The binder, an antibody Fv, covers a mixed surface on a Trm112 family protein from Pseudomonadota. A short helix near the target's N-terminus and a loop toward its C-terminus present leucine, isoleucine and valine side chains, bordered by acidic residues. The structures here are models and the outcomes are computed, so every effect on binding is a prediction rather than a measurement.

Target sequence: MSINADLLDIICCPATRLPLKVMPAEQVQTLNRRIEEGTLVGRDGEKLTEPLTEALVTRDGKLAYPVRDGIPVLLEDSGIVLSQLEDAG

Starting Fv: VH: EVQLVQSGAEVKKPGSSVKVSCKASGGSFSIHFRSWVRQAPGQGLEWMGAILPIIDRSNYAQKFQGRVTITADESTSTAYMELSSLRSEDTAVYYCARGTFTGFSILYWGQGTLVTVSS VL: NFMLTQPHSVSESPGKTVTISCTRSSGKIGSKGVQWYQQRPGSAPTTVIYEGNKRPSGVPDRFSGSIDSSSNSASLTISGLKTEDEADYYCQSLDTRKLRYIFGGGTKLTVL

A model of the two together, with the target as the first chain:
């Protein structure tokens, strides 16, 4: 079940105030591969260790937030800086 | 102004259930977390769980999983906490609280409801 | 889960400054991850600090909060102590993996 669409109309990124959209499932899978490898960190510098079922991404594609049990984790420290996915090249 | 008004004190027998209400006014009901926190006599604050009414999703502390049910009625702007299989150690003041959607911060507290569990 | 450890009690004279610590046992405390609550005897808690250092409307600026990442702790500082500040103080943080609220054990502030 996707996150409630009415919720998306009222929430924004806690760091940038940009609107959020549902992250495509393929990109969530990319994040989960990095979580399994132990190479994905949040803005707080902590490694993520739990796989994501859903995530939200800023409209500009730069930051993501986990969704835990249908609840968006809208905490600045929990943000995921997506440029870290580019470091494999 | 935001107000959270709870139902009155209750005296319960062991093995029964209690349902405490929390009526909210002065803000949007459905977009804020509705948390429940209890305090046994002489003890600290203990989080029990919360509901986010807009998506009808509850989350519980592990200690209370299976005994607590937190619900919300948007039409009356009222949250409820029901605790079953009461024991004497469940004697406490039960508080409702409002948590922000962004930041998860509790900024408003109800007045508390004393629940006494005695034979 | 992690624990939040506070001193059991602190005391200080009116007009002086007191600091109450809150140390997180595991995982990073986060720059905005701590709330502080005041509970006067016989009363419901009230929030005095949220998101590490912010004050709700009506809370005097003599209440301040800070985070020290090196010691993995938060502090509540109350300057210009008044007798009405005598209360129990609780810190609280969120377990972001399970979205569960964790409270410290509380600190009794005595103003002598």
């Amino acid at each position: 079940m996707s996150i409630n669409a009415d919720l998306l109309d009222i929430i924004c990124c806690p760091a940038t105030r940009l609107p959020l959209k549902v992250m495509p499932a393929e990109q969530v899978q990319t994040l989960n591969r990095r979580i399994e490898e132990g190479t994905l960190v949040g803005r707080d510098g902590e490694k993520l260790t739990e796989p994501l079922t859903e995530a939200l991404v800023t409209r500009d594609g730069k930051l993501a937030y986990p969704v835990r049990d249908g609840i968006p984790v809208l905490l600045e420290d929990s943000g995921i800086v997506l440029s870290q996915l580019e470091d494999a090249g | 102004e935001v107000q959270l008004v709870q139902s009155g004190a209750e005296v319960k027998k062991p093995g029964s259930s209690v349902k405490v209400s929390c009526k909210a006014s002065g803000g949007s009901f459905s977009i804020h977390f509705r948390s429940w926190v209890r305090q046994a006599p002489g003890q600290g604050l203990e989080w029990m769980g919360a509901i986010l009414p807009i998506i009808d999703r509850s989350n519980y502390a592990q200690k209370f999983q299976g005994r607590v049910t937190i619900t919300a009625d948007e039409s009356t702007s009222t949250a409820y906490m029901e605790l079953s299989s009461l024991r004497s150690e469940d004697t406490a003041v039960y508080y409702c609280a409002r948590g922000t959607f962004t930041g998860f911060s509790i900024l408003y507290w109800g007045q508390g409801t004393l629940v006494t569990v005695s034979s | 889960n992690f624990m939040l450890t506070q001193p059991h009690s602190v005391s200080e004279s009116p007009g002086k400054t007191v600091t109450i610590s809150c140390t997180r046992s595991s995982g990073k405390i986060g720059s905005k991850g701590v709330q502080w609550y005041q509970q006067r005897p016989g009363s419901a808690p009230t929030t005095v600090i949220y998101e590490g250092n912010k004050r709700p409307s009506g809370v005097p600026d003599r209440f301040s909060g800070s985070i020290d990442s090196s010691s993995n702790s938060a502090s509540l500082t109350i300057s210009g102590l008044k007798t009405e500040d005598e209360a129990d103080y609780y810190c609280q943080s969120l377990d972001t993996r399970k979205l569960r609220y964790i409270f410290g054990g509380g600190t009794k502030l005595t103003v002598l």

Binder residues carry HC (heavy chain) or LC (light chain) and are numbered sequentially along each chain. Residues without a prefix belong to the target. Each variant is built on the running best, initially the starting Fv.

## Variant 1: CDR-H2 and CDR-H3

HC I55Q + HC R57Y + HC F104E is expected to be a much weaker binder than the start. Originally, HC I55 touches N4, HC R57 meets I71 and hydrogen-bonds to the D69 backbone, and HC F104 lies against I71, V73 and L75. The variant cannot be placed reliably on the target. A charge among those nonpolar residues is a plausible cause, though no mutation is isolated.

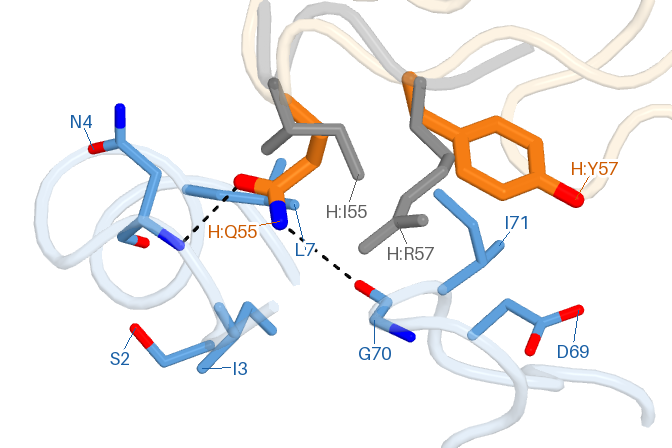
HC I55Q + HC R57Y near N4, D69 and I71, with old side chains gray, new ones orange and target residues blue. Here and below, any dashes link polar atoms that lie close in one sampled model; the text goes by what most predictions agree on, which may be fewer bonds.

## Variant 2: CDR-H3 and CDR-L1

HC F101R + HC G103A + LC G33R is predicted to impair binding. HC F101 nestles among L7, I11, P72 and L74, whereas the arginine only grazes I10. The backbone hydrogen bond between HC G103 and L74 also disappears. LC R33 gains salt bridges to D44 and D77, apparently too little compensation.

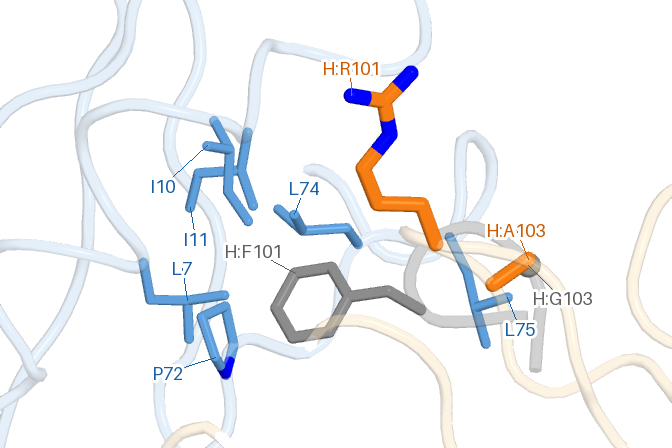
HC F101R + HC G103A beside L7, I10, I11 and L74.

## Variant 3: CDR-H1 and CDR-H2

HC F33M + HC I55L + HC R57H is a far poorer predicted binder. HC L55 reaches L7 and I71 as well as N4, and HC H57 keeps the bond to the D69 backbone. However, HC M33 loses the ring's contact with I71, and HC F101 leaves L7, P72 and L74 for I10. These losses may outweigh the gains.

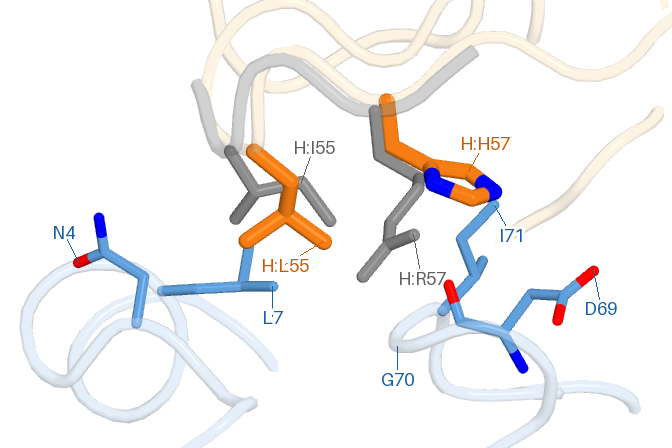
HC I55L + HC R57H near N4, L7, D69 and I71.

## Variant 4: HC position 55

HC I55L alone is predicted to improve binding and becomes the running best. The side chain trades polar N4 for nonpolar L7, while HC R57 gains contact with M1. Leucine branches farther from the backbone than isoleucine, which may fit the target's helix better. This result points to the other mutations as the trouble in variant 3.

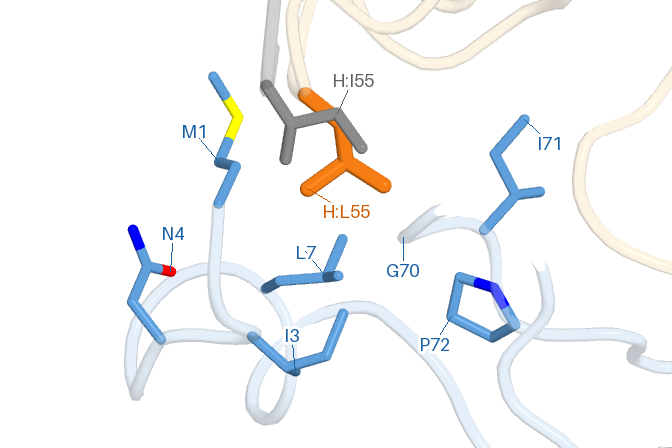
HC I55L with M1, N4 and L7.

## Variant 5: CDR-H3, CDR-L1 and CDR-L3

With HC F104R + LC K28S + LC K98R, the Fv is expected to be a much weaker binder. In the running best, HC F104 covers V73 and L75, LC K28 rests against G45 and E46, and LC K98 has no lasting contact. No dependable complex emerges for the variant, so new contacts cannot explain the drop.

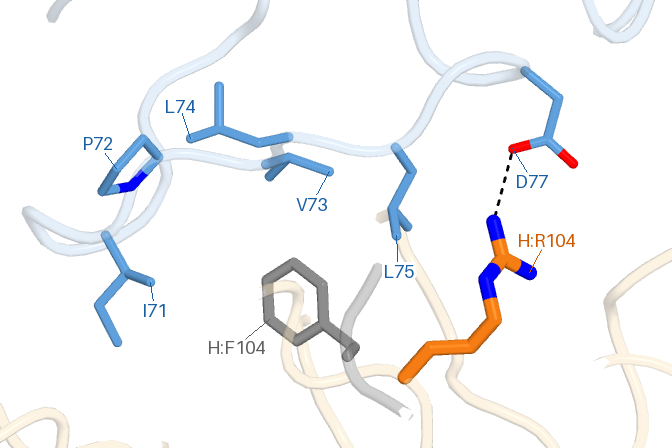
HC F104R beside I71, V73 and L75.

## Variant 6: HC position 55

HC L55W is predicted to impair binding severely. Where leucine meets L7, tryptophan spreads across I3, N4, L7, G70, I71 and P72. Meanwhile, HC R57 loses M1 and HC F101 loses P72. The large indole probably crowds the site: touching more of the target need not mean fitting it better.

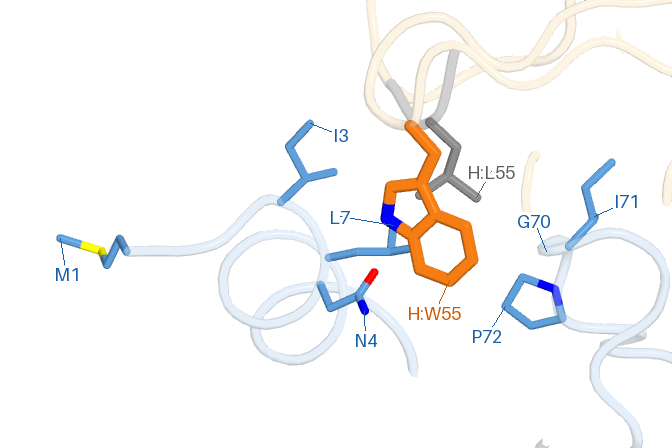
HC L55W among I3, N4, L7, I71 and P72.

## Variant 7: HC position 33

HC F33L gives a far poorer predicted binder. Phenylalanine sits against I71, which leucine scarcely reaches. HC L52 picks up I71, but HC R57 loses both I71 and its bond to the D69 backbone, and HC T102 loses P14. The ring seems to help position the surrounding interface.

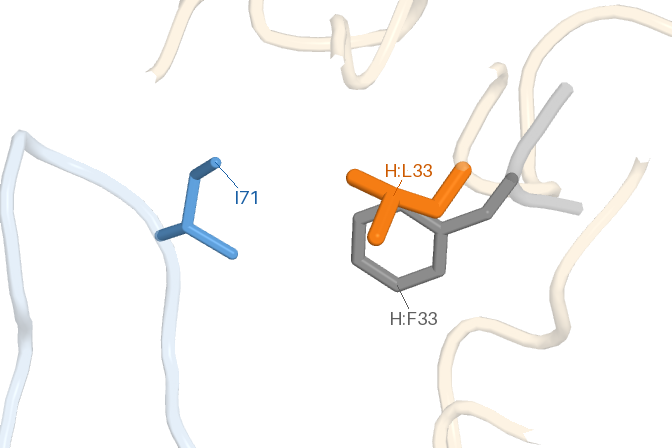
HC F33L next to I71.

## Variant 8: CDR-H2, CDR-L1 and CDR-L3

HC R57K + LC S31H + LC R100E is expected to be a stronger binder, and all three mutations join the running best. HC K57 keeps I71 but gives up M1 and the D69 bond. LC H31 retains a backbone hydrogen bond to D77 without serine's side-chain bond. These thinner contacts do not explain the gain. LC position 100 has no stable contact before or after, although its charge reversal might suit the acidic target from a distance.

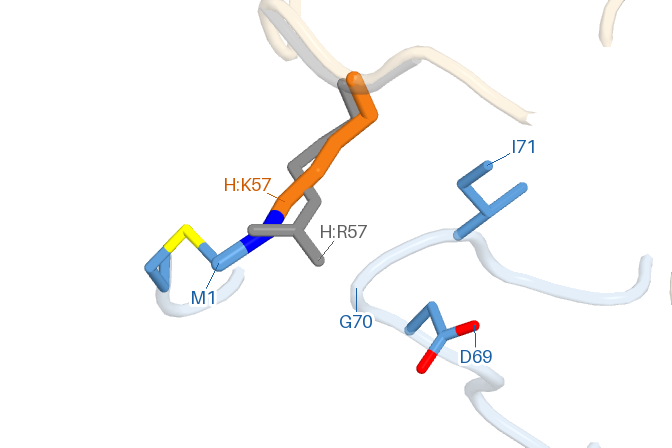
HC R57K near M1, D69 and I71.

## Variant 9: CDR-L1 and CDR-L3

LC I29Y + LC L94F + LC R97Q is predicted to impair binding greatly. The original contacts are faint: LC I29 with D77, LC L94 with L75, and LC R97 with T49 and R68. The variant has no trustworthy placement. Bulky aromatics might distort the light-chain loops, but the contacts leave the cause open.

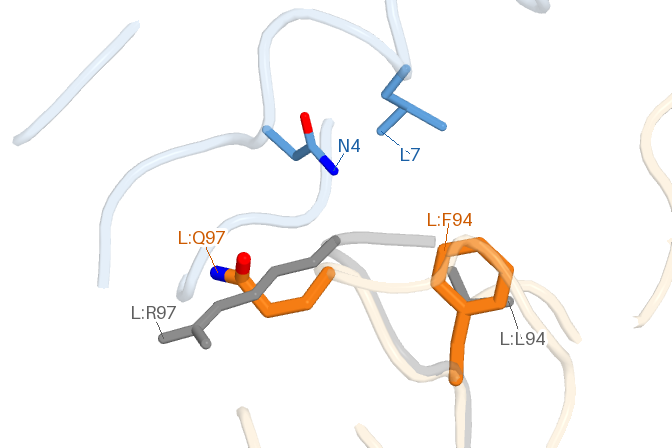
LC R97Q + LC L94F with N4 and L7, the old binder overlaid on the new pose.

## Variant 10: CDR-H3 and CDR-L1

HC F101L + HC F104R + LC K28S is a much poorer predicted binder. It removes both CDR-H3 rings, which cover nonpolar residues including L7, I11, V73 and L75, along with the lysine beside G45 and E46. How the variant sits on the target is uncertain, and the mutations' effects cannot be separated.

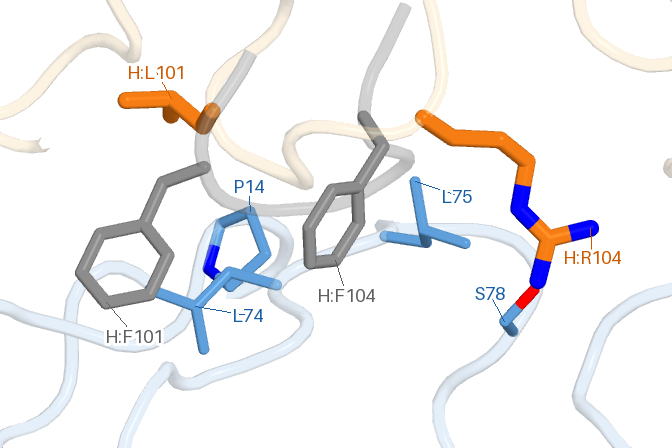
HC F104R + HC F101L with P14, L74 and L75, the old binder overlaid on the new pose.

## Variant 11: HC position 104

On its own, HC F104R is expected to make a far weaker binder. Phenylalanine's fit against I71, V73 and L75 gives way to an unreliable model, probably because burying a charge there is costly. This mutation could by itself account for variants 5 and 10, so those say little about their other mutations.

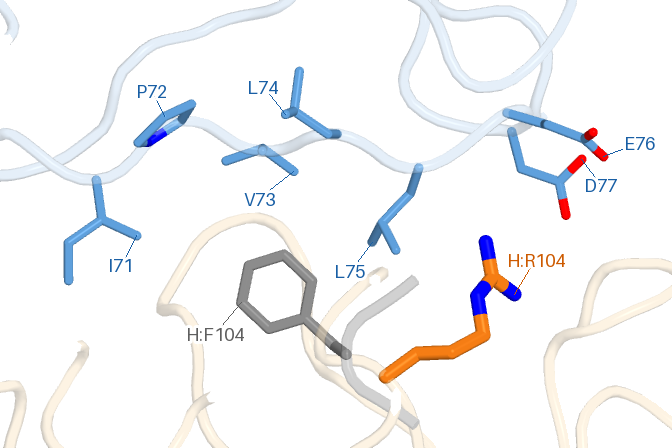
HC F104R with I71, V73, L75 and D77.

## Variant 12: CDR-H2 and CDR-H3

HC K57R + HC F101L + HC F104R is predicted to impair binding sharply. Beforehand, HC K57 touches I71 and the two rings cover the nonpolar patch. Afterward, no convincing arrangement is found. HC F104R is the likely cause, and the accompanying mutations do not rescue it.

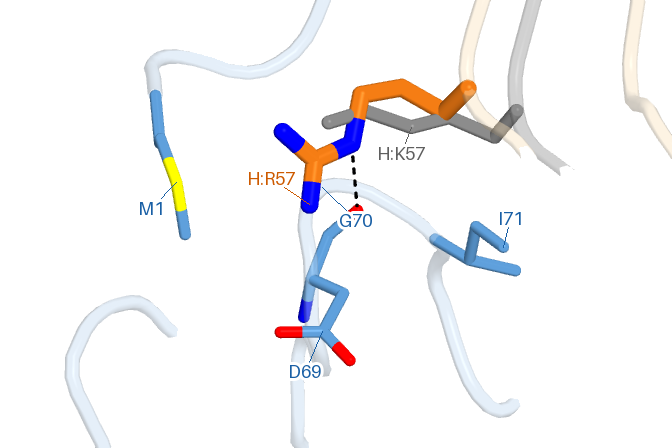
HC K57R near M1, D69 and I71.

## Variant 13: CDR-H2 and CDR-L3

HC L55F + HC K57I + LC T96A yields a far poorer predicted binder. HC F55 adds N4 to its L7 contact, HC I57 adds M1 to I71, and LC A96 makes a backbone hydrogen bond to R68, which threonine only brushes. Yet HC I54 loses L7 and HC F101 loses L74. As in variant 6, an aromatic at HC position 55 may displace its neighbors.

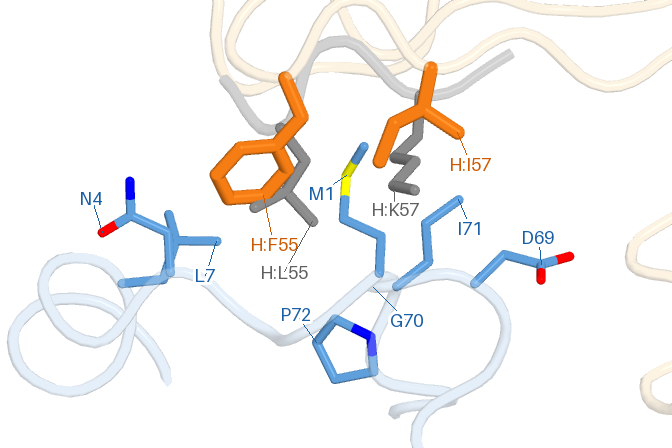
HC L55F + HC K57I beside M1, N4, L7 and I71.

## Variant 14: CDR-H3 and CDR-L1

HC F101I + LC K28S + LC H31S leaves predicted binding about unchanged, so the running best stays. HC I101 holds L7 and I11 while releasing P72 and L74. LC S28 preserves the backbone bond to E46, and LC S31 regains its side-chain bond to D77. The ring at HC position 101 appears dispensable, unless the other mutations mask a cost.

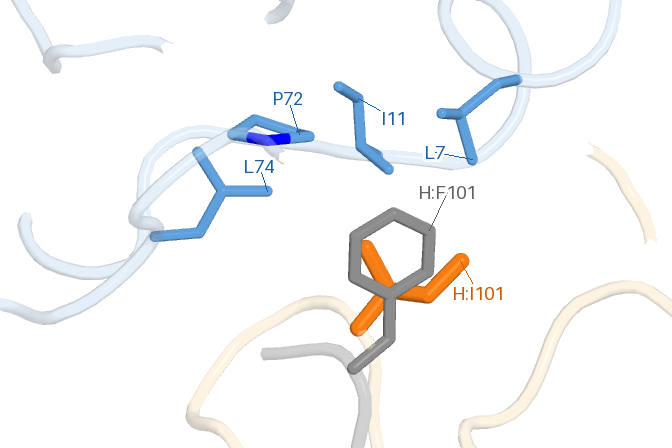
HC F101I among L7, I11, P72 and L74.

## Variant 15: HC position 104

HC F104Y is expected to be a weaker binder. Tyrosine keeps L75 and hydrogen-bonds to the P72 backbone, but loses I71 and V73. Accommodating the hydroxyl seems to cost more in nonpolar packing than the new bond returns.

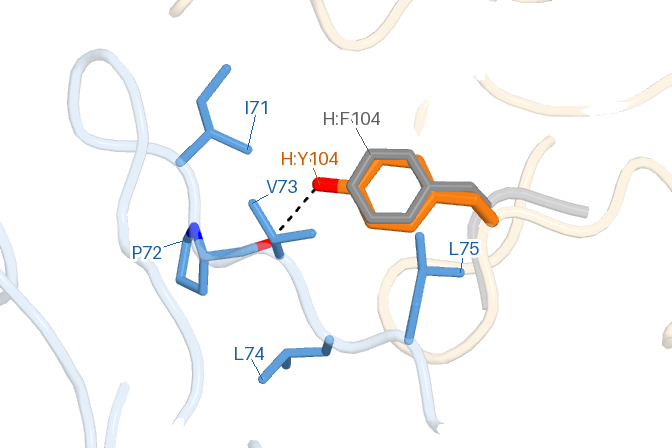
HC F104Y beside I71, P72, V73 and L75.

## Variant 16: CDR-H3 and CDR-L1

HC F101Y + LC G30I + LC H31Q is a much poorer predicted binder. HC Y101 bonds to the I10 backbone and keeps I11, but abandons L7, P72 and L74. LC I30 puts a nonpolar side chain against D44 and D77, which glycine only skims, and LC Q31 loses the backbone bond to D77. Any of these could contribute.

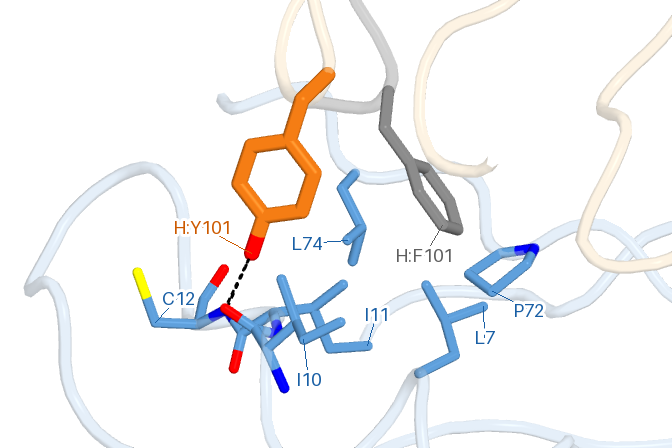
HC F101Y near L7, I10, I11 and L74.

## Variant 17: CDR-H3 and CDR-L3

HC F101L + HC T102V + LC K98R is predicted to improve binding and becomes the running best. HC L101 keeps I11 and exchanges L7, P72 and L74 for I10. HC V102 retains threonine's contacts with P14 and L74 and adds I11, while LC position 98 still lacks a steady partner. Elsewhere, HC L55 gains N4, HC K57 gains D69 and LC L94 gains L75. Replacing threonine's hydroxyl with a methyl plausibly suits this nonpolar spot, but the credit belongs to the combination.

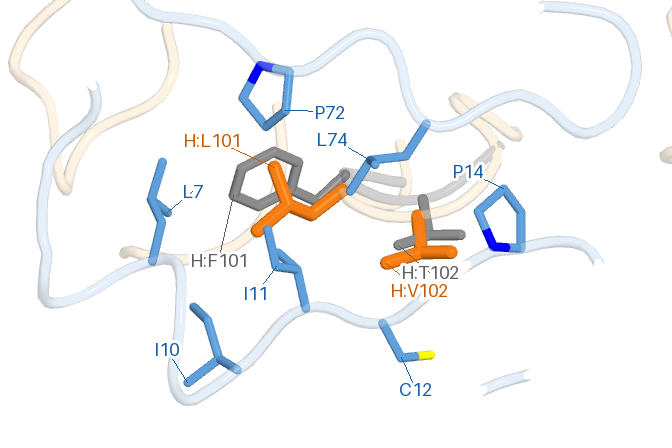
HC F101L + HC T102V beside I10, I11, P14 and L74.

## The resulting Fv

The overall best carries HC I55L + HC R57K + HC F101L + HC T102V + LC S31H + LC K98R + LC R100E. It is expected to be a much stronger binder than the start, and its interface is modeled with confidence.

Final Fv: VH: EVQLVQSGAEVKKPGSSVKVSCKASGGSFSIHFRSWVRQAPGQGLEWMGAILPILDKSNYAQKFQGRVTITADESTSTAYMELSSLRSEDTAVYYCARGTLVGFSILYWGQGTLVTVSS VL: NFMLTQPHSVSESPGKTVTISCTRSSGKIGHKGVQWYQQRPGSAPTTVIYEGNKRPSGVPDRFSGSIDSSSNSASLTISGLKTEDEADYYCQSLDTRRLEYIFGGGTKLTVL

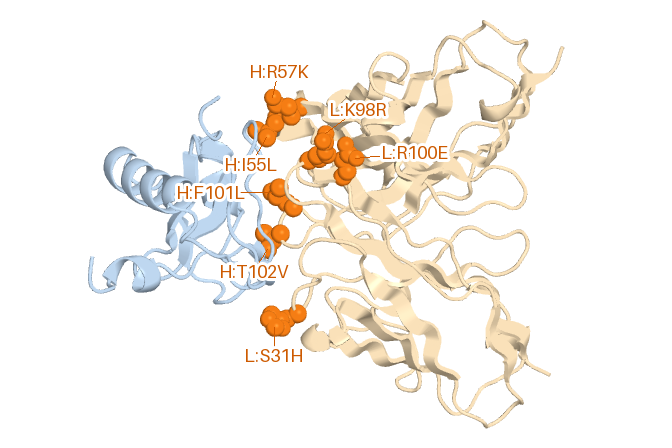
The whole final complex, with the target pale blue, the binder pale orange and side chains that differ from the start as orange spheres.

## What this target wants

The predictions favor a closely fitted nonpolar core. They prefer phenylalanine at HC position 104, over V73 and L75, and at HC position 33, against I71. Leucine suits HC position 55 beside L7. HC positions 101 and 102 accept aliphatic side chains against I10, I11, P14 and L74, with leucine and valine favored as part of a combination. HC G103 supplies a backbone bond to L74 that seems worth preserving.

At the acidic rim, the best model pairs HC K57 with D69 and LC R97 with E50, while the CDR-L1 backbone bonds to E46 and D77. No single-mutation variant tests these positions, so their side-chain preferences are less certain.

The predictions argue against a charge or hydroxyl at HC position 104, aromatic bulk at HC position 55, and removal of the ring at HC position 33. Added contacts generally fail to improve predicted binding when they come at the expense of this core's fit.